# Substitutions in a minibinder against a ThiN domain protein

The target was the thiamine-phosphate synthase ThiN domain-containing protein from a Candidatus Methanomethylophilaceae archaeon.

Target sequence: MLRKNGKPKFGSAEQMSYVLLSVMKFDPKMRCNVNLEYSAELVELMEECGLSIEYMDRKNNRKLLTGELVTATIKEVGYVPDVLVDKDKNKNEKLVRILASDPYDMLDKLESFL

Starting binder sequence: MPKKRRIELSVDKAYLPPTPEDARADGDYVPLDDERVEAIMLDFAENVKRIAGADEITELELETVPTDGTEGTFLRATLEIEVN

Predicted structure:
């Protein structure tokens, strides 16, 4: 049974849209993102598989909205990574944000470490 | 004890390639109707299940997320899988 749009929750649809819109300003073909619950073990697997990983620094950017922080992160590192780690948050809200061009490209990335 | 994973996907619905071959062609796409979009997302969920080695999809939720009229419309899929 498909569910209608409800109230926002962790990784809400609105936040994910802002992340993608921010990424697309640097790479217009990056139109797909996946959120997974953060764990250090997951990040290690993604690194071992060759995915590029960069960290969103919320602690030093508390005034920035999520999309603004994505912009700041990409500007600082100088490229669009495969993965943005968003862990400067409450334990149950920590995410890895995986970026890809479309769902098929995303499946290829997920297959490398899942 | 079974492990559960929650996966949230967001994609620009207005620029969704209908097939992997179309994605590789790097062209413009006509927006797909809701039935075709749903089929693509169900296929995505089934492939995630296969890739993760899961026995079942324990939750699947699909929704369309409108942005304001200048940014397009995003599709959100939320799925939960269980690996035994």
């Amino acid at each position: 049974m498909l569910r209608k749009n409800g109230k926002p929750k962790f990784g809400s649809a609105e936040q994910m849209s802002y992340v993608l819109l921010s990424v697309m300003k640097f790479d217009p073909k990056m139109r797909c993102n996946v959120n997974l619950e953060y764990s250090a073990e997951l990040v290690e697997l993604m690194e071992e598989c060759g995915l590029s990983i960069e960290y969103m620094d919320r602690k030093n950017n508390r005034k920035l909205l999520t999309g603004e922080l994505v912009t700041a992160t990409i500007k600082e590192v100088g490229y669009v990574p495969d993965v943005l780690v968003d862990k400067d948050k409450n334990k149950n809200e920590k995410l890895v944000r995986i970026l890809a061009s479309d769902p098929y490209d995303m499946l290829d990335k997920l297959e490398s470490f899942l | 004890m079974p492990k559960k994973r929650r996966i949230e996907l967001s994609v620009d619905k207005a620029y969704l390639p209908p097939t992997p071959e179309d994605a590789r062609a790097d062209g413009d796409y006509v927006p797909l109707d809701d039935e075709r979009v749903e089929a693509i997302m169900l296929d995505f969920a089934e492939n995630v299940k296969r890739i993760a080695g899961a026995d079942e999809i324990t939750e699947l939720e699909l929704e369309t997320v409108p942005t304001d009229g200048t940014e397009g419309t995003f599709l959100r899929a939320t799925l939960e899988i269980e690996v035994n």

Every structure and binding outcome described here was computed, and none was measured.

## 1. Positions 40 and 62

The first design changed binder I to S at position 40 (helix 2) and L to M at position 62 (strand 2). I40 had only grazed target Y104, as L62 had target L2 and R3. Predicted binding was essentially unchanged, so the starting binder remained the current lead. Neither new residue held a contact, suggesting that both positions were peripheral.

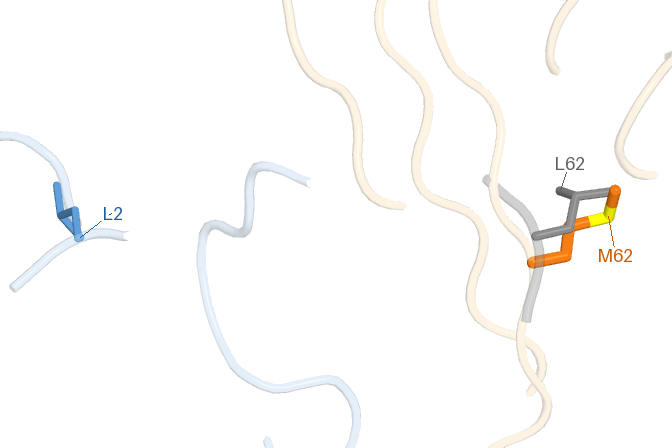
L to M at position 62 near target L2, with the old side chain gray, the new one orange and the target blue. Only one of the repeated predictions is pictured each time, with dashes for its possible hydrogen bonds; the text goes by what most predictions agree on, which may be fewer bonds.

## 2. Positions 51 and 62

The substitutions were I to M at position 51 (helix 2) and L to V at the peripheral position 62. I51 had rested against target L107, E111 and L114. The pair was computed to be neutral and was not kept. M51 also reached target L110, while V62 made no lasting contact. Losses elsewhere, including salt bridges from binder D12 and R50 to target R31 and E111, may have offset the added packing.

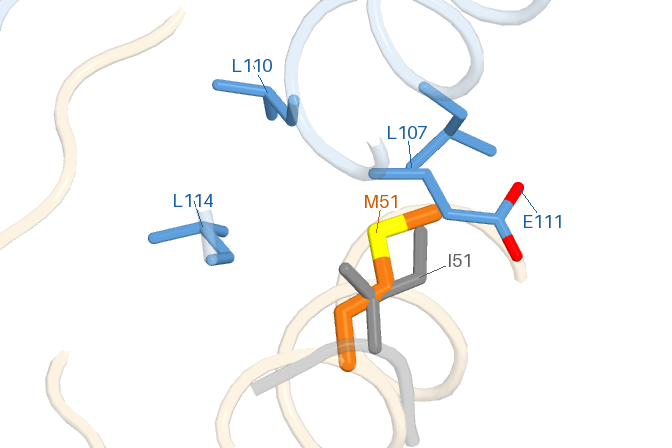
I to M at position 51, with target L107, L110, E111 and L114.

## 3. Positions 44 and 71

This design combined F to V at position 44 (helix 2) with E to W at loop position 71. F44 had covered target P103, M106, L107 and L110, and E71 had touched target L21. It was predicted to impair binding severely and was discarded. V44 no longer reached M106 or L110, W71 found no steady partner, and binder P18 lost its backbone hydrogen bond to target Y104. Valine was probably too small for this hydrophobic patch, although its effect was not isolated.

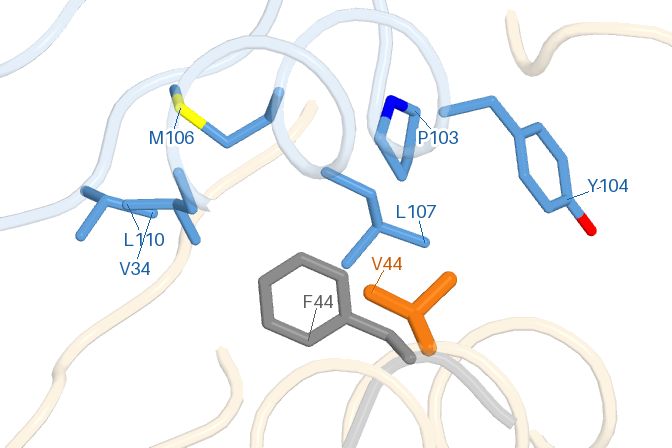
F to V at position 44, with target V34, P103, Y104, M106, L107 and L110.

## 4. Positions 19 and 71

Two loop residues changed, T to R at position 19 and E to R at position 71. T19 had brushed target Y104, and E71 had lain against target L21. The result was computed to be unfavorable, and the current lead stood. Neither arginine engaged the target. Binder F74 gained target M24, but the bond from binder P18 to target Y104 disappeared, suggesting a disturbed loop.

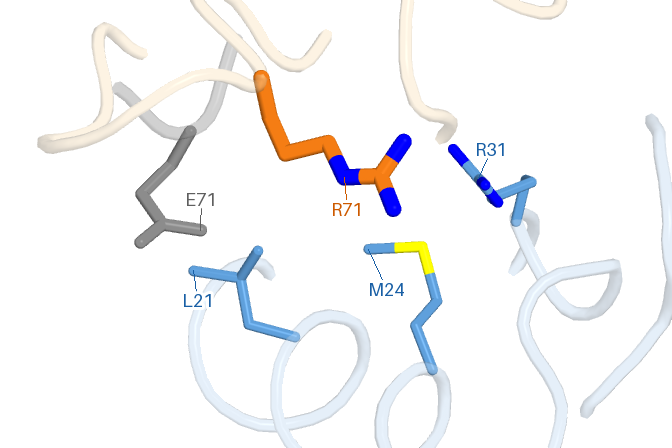
E to R at position 71, with target L21, M24 and R31.

## 5. Positions 10 and 63

Next came S to P at position 10 (strand 1) and E to I at position 63 (strand 2). S10 had contacted target M16 and paired backbone to backbone with target N33, whereas E63 had skimmed target R3, N5 and A13. Binding was predicted to be greatly impaired, and both were dropped. No reliable bound arrangement emerged. Proline lacks an amide hydrogen and fits strands poorly, so it plausibly disrupted the pairing.

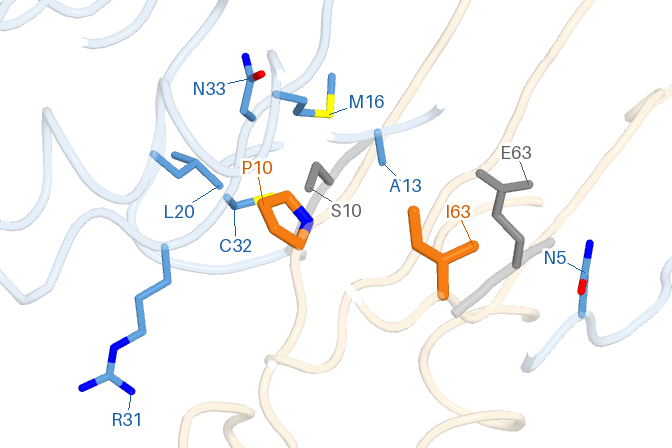
S to P at position 10 and E to I at position 63, with target N5, A13, M16, L20 and R31 to N33.

## 6. Positions 16 and 20

The design carried L to E at loop position 16 and P to E at position 20 (helix 1). The original residues had leaned on target P103 and Y104, respectively. Computed to be unfavorable, it was set aside. Neither glutamate maintained a contact, and binder P17 and P18 also lost interactions with target Y104. Charged side chains probably suited these rings poorly, particularly beside the acidic target D102.

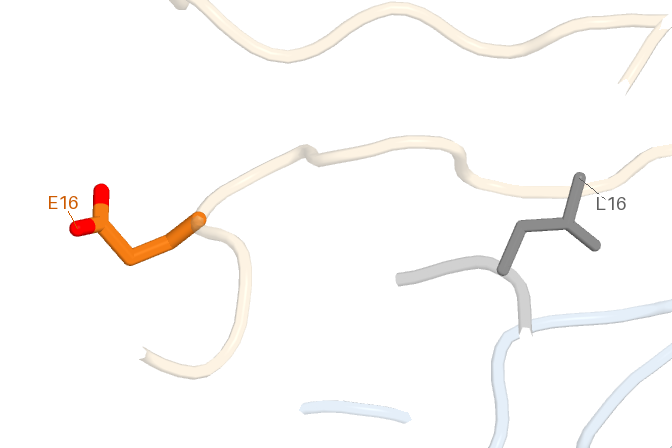
L to E at position 16, with the old binder superimposed on the new pose.

## 7. Positions 15 and 74

Y to E at loop position 15 accompanied F to Y at position 74 (strand 3). Y15 had lain against target R31, and F74 against target S17, L20 and L21. The substitutions were predicted to impair binding and were not retained. Both residues kept the same partners, and E15 formed no salt bridge with R31. The contacts did not explain the decline.

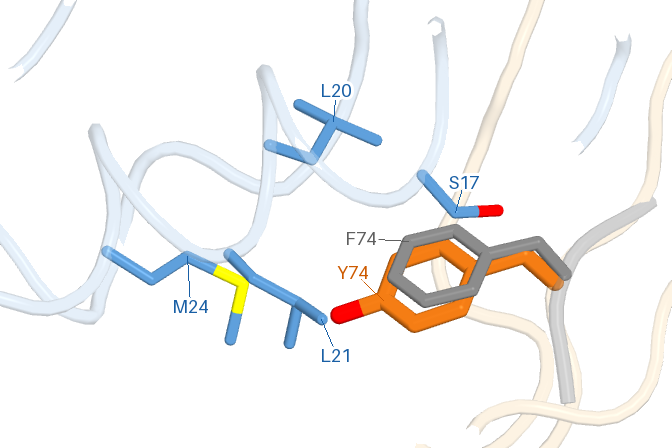
F to Y at position 74, with target S17, L20, L21 and M24.

## 8. Positions 37 and 63

The changes were V to T at position 37 (helix 2), which had no stable target contact, and E to T at position 63, which had skimmed target R3, N5 and A13. Computed binding stayed about level, leaving the current lead in place. T37 remained unengaged, and T63 grazed R3 and N5. The salt bridge from binder D12 to target R31 vanished, as did binder E71's contact with target L21, suggesting that neither was essential.

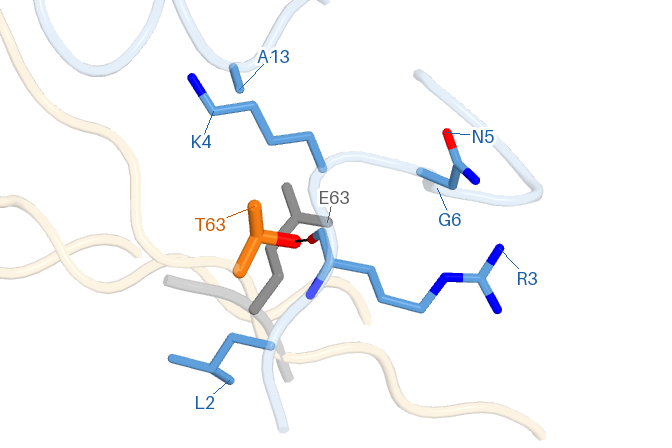
E to T at position 63, with target L2 to G6 and A13.

## 9. Positions 17 and 47

This design paired P to L at loop position 17 with N to F at position 47 (helix 2). P17 had nestled against target D102 and Y104, with a backbone hydrogen bond to the latter, and N47 had touched target L107. The pair was computed to be strongly unfavorable and was rejected. The binder could not be placed with confidence. Losing proline may have loosened the loop, though crowding by F47 was also possible.

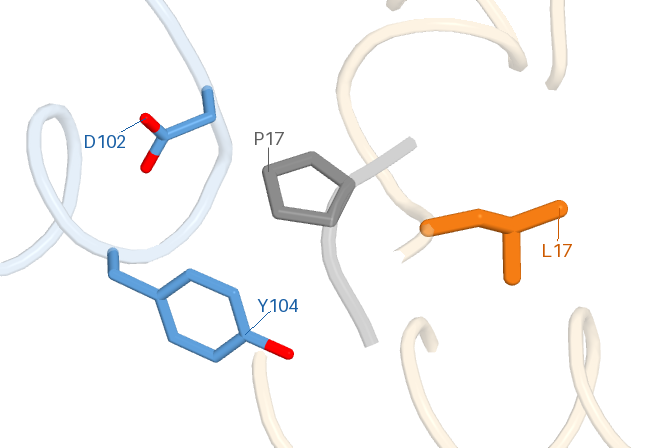
P to L at position 17, overlaid on the earlier pose, with target D102 and Y104.

## 10. Positions 23 and 44

The substitutions were A to Y at position 23 (helix 1) and F to Y at position 44. A23 had lightly touched target D102 and Y104, while F44 had covered target P103, M106, L107 and L110. A large predicted impairment ruled the design out. Y23 settled against P103 and Y104, and Y44 exchanged L110 for target C32. Binder P17 and P18 lost interactions with Y104, so Y23 may have displaced the loop. The hydroxyl of Y44 may also have suited its nonpolar surroundings poorly.

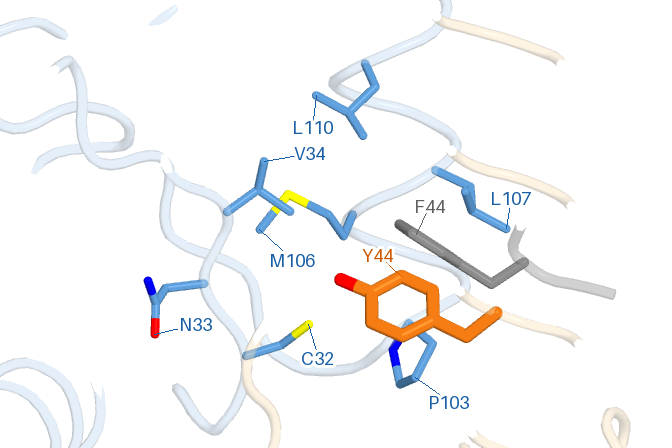
F to Y at position 44, with target C32 to V34, P103, M106, L107 and L110.

## 11. Positions 8 and 17

E to Y at position 8 (strand 1) was combined with P to L at position 17. E8 had contacted target M16 and paired with the backbone of target N35, and P17 had engaged target D102 and Y104. The design was predicted to impair binding and was dropped. Y8 merely grazed target F10, L17 held no contact, and the binder shifted, losing backbone bonds to target N33 and R31. This again suggested a role for P17, without isolating it.

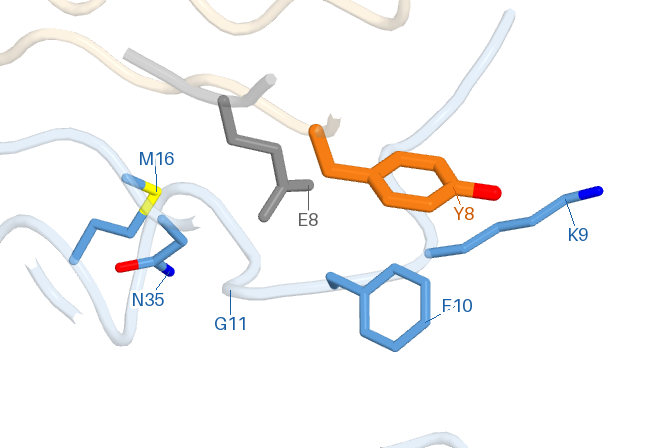
E to Y at position 8, with target K9, F10, G11, M16 and N35.

## 12. Positions 7 and 15

The design introduced I to M at position 7 (strand 1) and Y to R at position 15, replacing residues that had touched target L36 and R31, respectively. No clear change in binding was predicted, and neither was kept. M7 extended to target V34 and L110, while R15 lay against the similarly charged R31. Extra packing may have balanced that repulsion and the contacts that binder helix 2 lost with target L107 and E111.

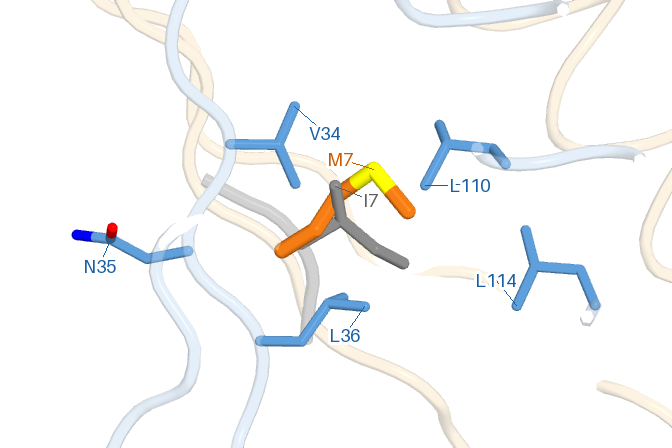
I to M at position 7, with target V34, N35, L36, L110 and L114.

## 13. Positions 9 and 51

Here the substitutions were L to T at position 9 (strand 1) and I to V at position 51. L9 had met target V34, and I51 target L107, E111 and L114. The computed effect was neutral, so the current lead stayed. Both smaller residues kept those partners, which probably explained the tolerance.

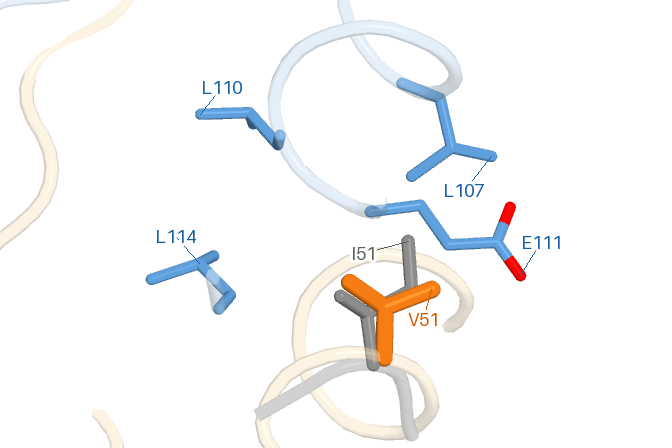
I to V at position 51, with target L107, L110, E111 and L114.

## 14. Positions 15 and 20

Y to H at position 15 was paired with P to A at position 20. Y15 had rested on target R31, and P20 on target Y104. The design was predicted to improve binding and became the current lead, carrying both substitutions forward. H15 kept the packing and added a hydrogen bond to R31, while A20 still touched Y104. Neutral histidine can accept a hydrogen bond from arginine, a plausible source of the gain, although A20 may have contributed.

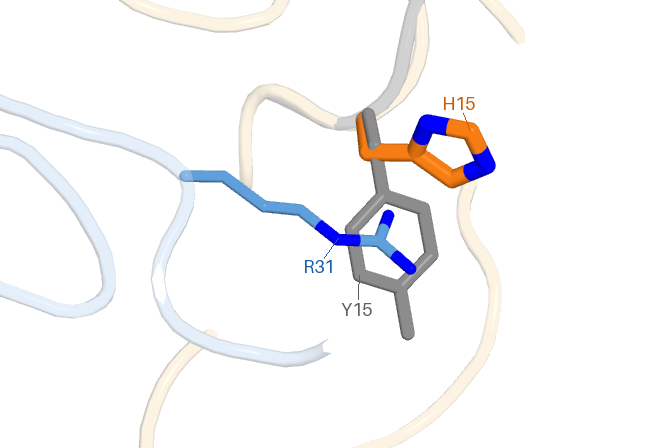
Y to H at position 15, with target R31.

## 15. Positions 10 and 76

The next changes were S to L at position 10 and R to N at position 76 (strand 3). S10 had engaged target M16 and N33. In the current lead, R76 had touched target A13 and M16 and hydrogen-bonded to the backbone of target G11. The pair was computed to be favorable, and this design became the current lead. L10 preserved the backbone pairing with N33 and spread across target M16, S17 and L20, while N76 retained only A13. Broader nonpolar coverage of this target helix probably outweighed the lost contacts, though neither substitution was tested alone.

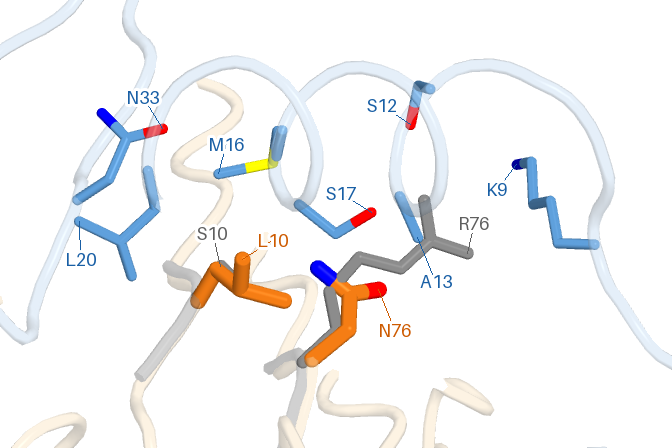
S to L at position 10 and R to N at position 76, with target A13, M16, S17, L20 and N33.

## 16. Positions 51 and 63

This design made I to L at position 51 and E to R at position 63. I51 had contacted target L107, E111 and L114, whereas E63 now had no steady partner. Predicted binding hardly moved, and the pair was not adopted. L51 traded L107 for target L110, and R63 formed a salt bridge with target E14. Competition from water may have limited that bridge's value.

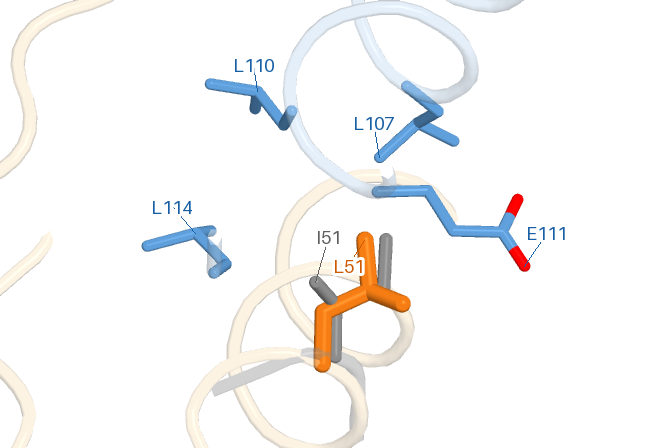
I to L at position 51, with target L107, L110, E111 and L114.

## 17. Positions 40 and 65

I to R at position 40 came with V to I at position 65 (strand 2). I40 had grazed target Y104, and V65 had sat against target A13. The design was computed to be about equal to the current lead, which was retained. R40 made no lasting contact, and I65 kept A13. Gains along binder strand 1 with target C32 and N35 may have offset loop losses at target R31, D102 and P103.

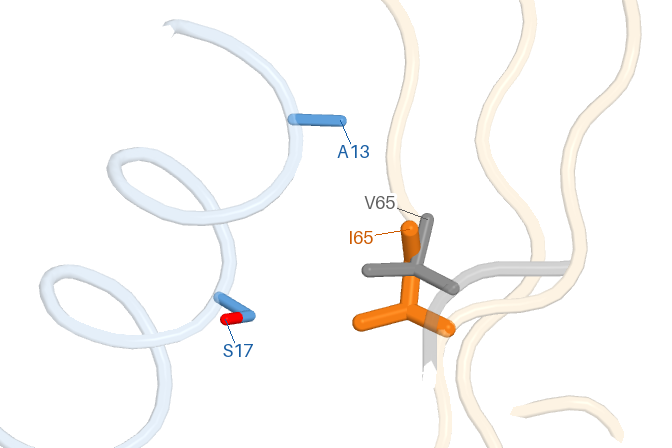
V to I at position 65, with target A13 and S17.

## 18. Positions 9 and 10

Adjacent strand residues changed, L to R at position 9 and L to H at position 10. L9 had touched target V34, and L10 had covered target M16, S17 and L20 while pairing with N33. The substitutions were predicted to impair binding sharply and were discarded. R9 still met V34 and H10 kept M16 and N33, but S17 and L20 were lost and the binder shifted. These polar side chains probably fitted the largely nonpolar surfaces poorly.

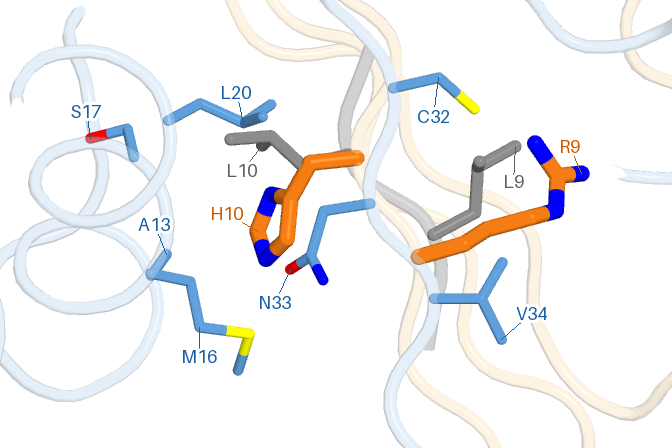
L to R at position 9 and L to H at position 10, with target A13, M16, S17, L20 and C32 to V34.

## 19. Positions 15 and 20

The design combined H to D at position 15 with A to F at position 20. H15 had packed against and hydrogen-bonded to target R31, and A20 had touched target Y104. It was computed to be highly unfavorable and was not kept. Both new residues stayed beside those partners, but the hydrogen bond to R31 was lost, as was that from binder P18 to Y104. Aspartate may have been poorly placed to bond with R31, and bulky F20 may have distorted the loop.

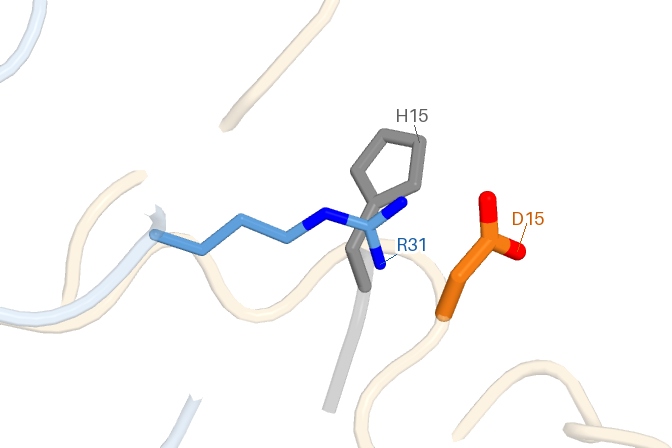
H to D at position 15, with target R31.

## Final design and target preferences

Design 15 was the best overall, with a confidently modelled interface and better predicted binding than the start. It carried S to L at position 10, Y to H at position 15, P to A at position 20 and R to N at position 76.

Final binder sequence: MPKKRRIELLVDKAHLPPTAEDARADGDYVPLDDERVEAIMLDFAENVKRIAGADEITELELETVPTDGTEGTFLNATLEIEVN

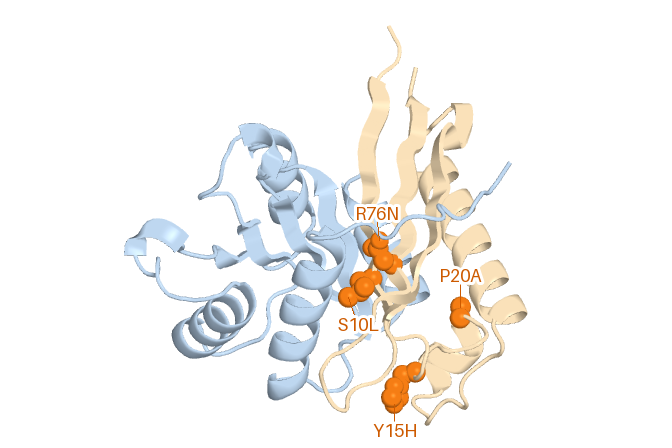
The final complex, with the target pale blue, the binder pale orange and the substituted side chains as orange spheres.

The predictions favored a binder strand whose backbone at positions 8, 10 and 12 paired with target N35, N33 and R31. Nonpolar binder L10 and F74 covered the target helix around L20, while binder F44 and an aliphatic residue at position 51 covered the helix around target L107. In the binder loop, the preferred arrangement placed H15 against target R31 and L16, P17 and P18 around target D102 to Y104, followed by a small residue at position 20. Every design that lost the bond from P18 to target Y104 was computed to be unfavorable, whereas salt bridges came and went with little predicted effect.

Because substitutions came in pairs, individual preferences remained inferences. The predictions argued against proline at binder position 10, arginine with histidine at positions 9 and 10, acidic residues at 15, 16 or 20, bulky rings at 20 or 23, and the tested replacements of P17 and F44.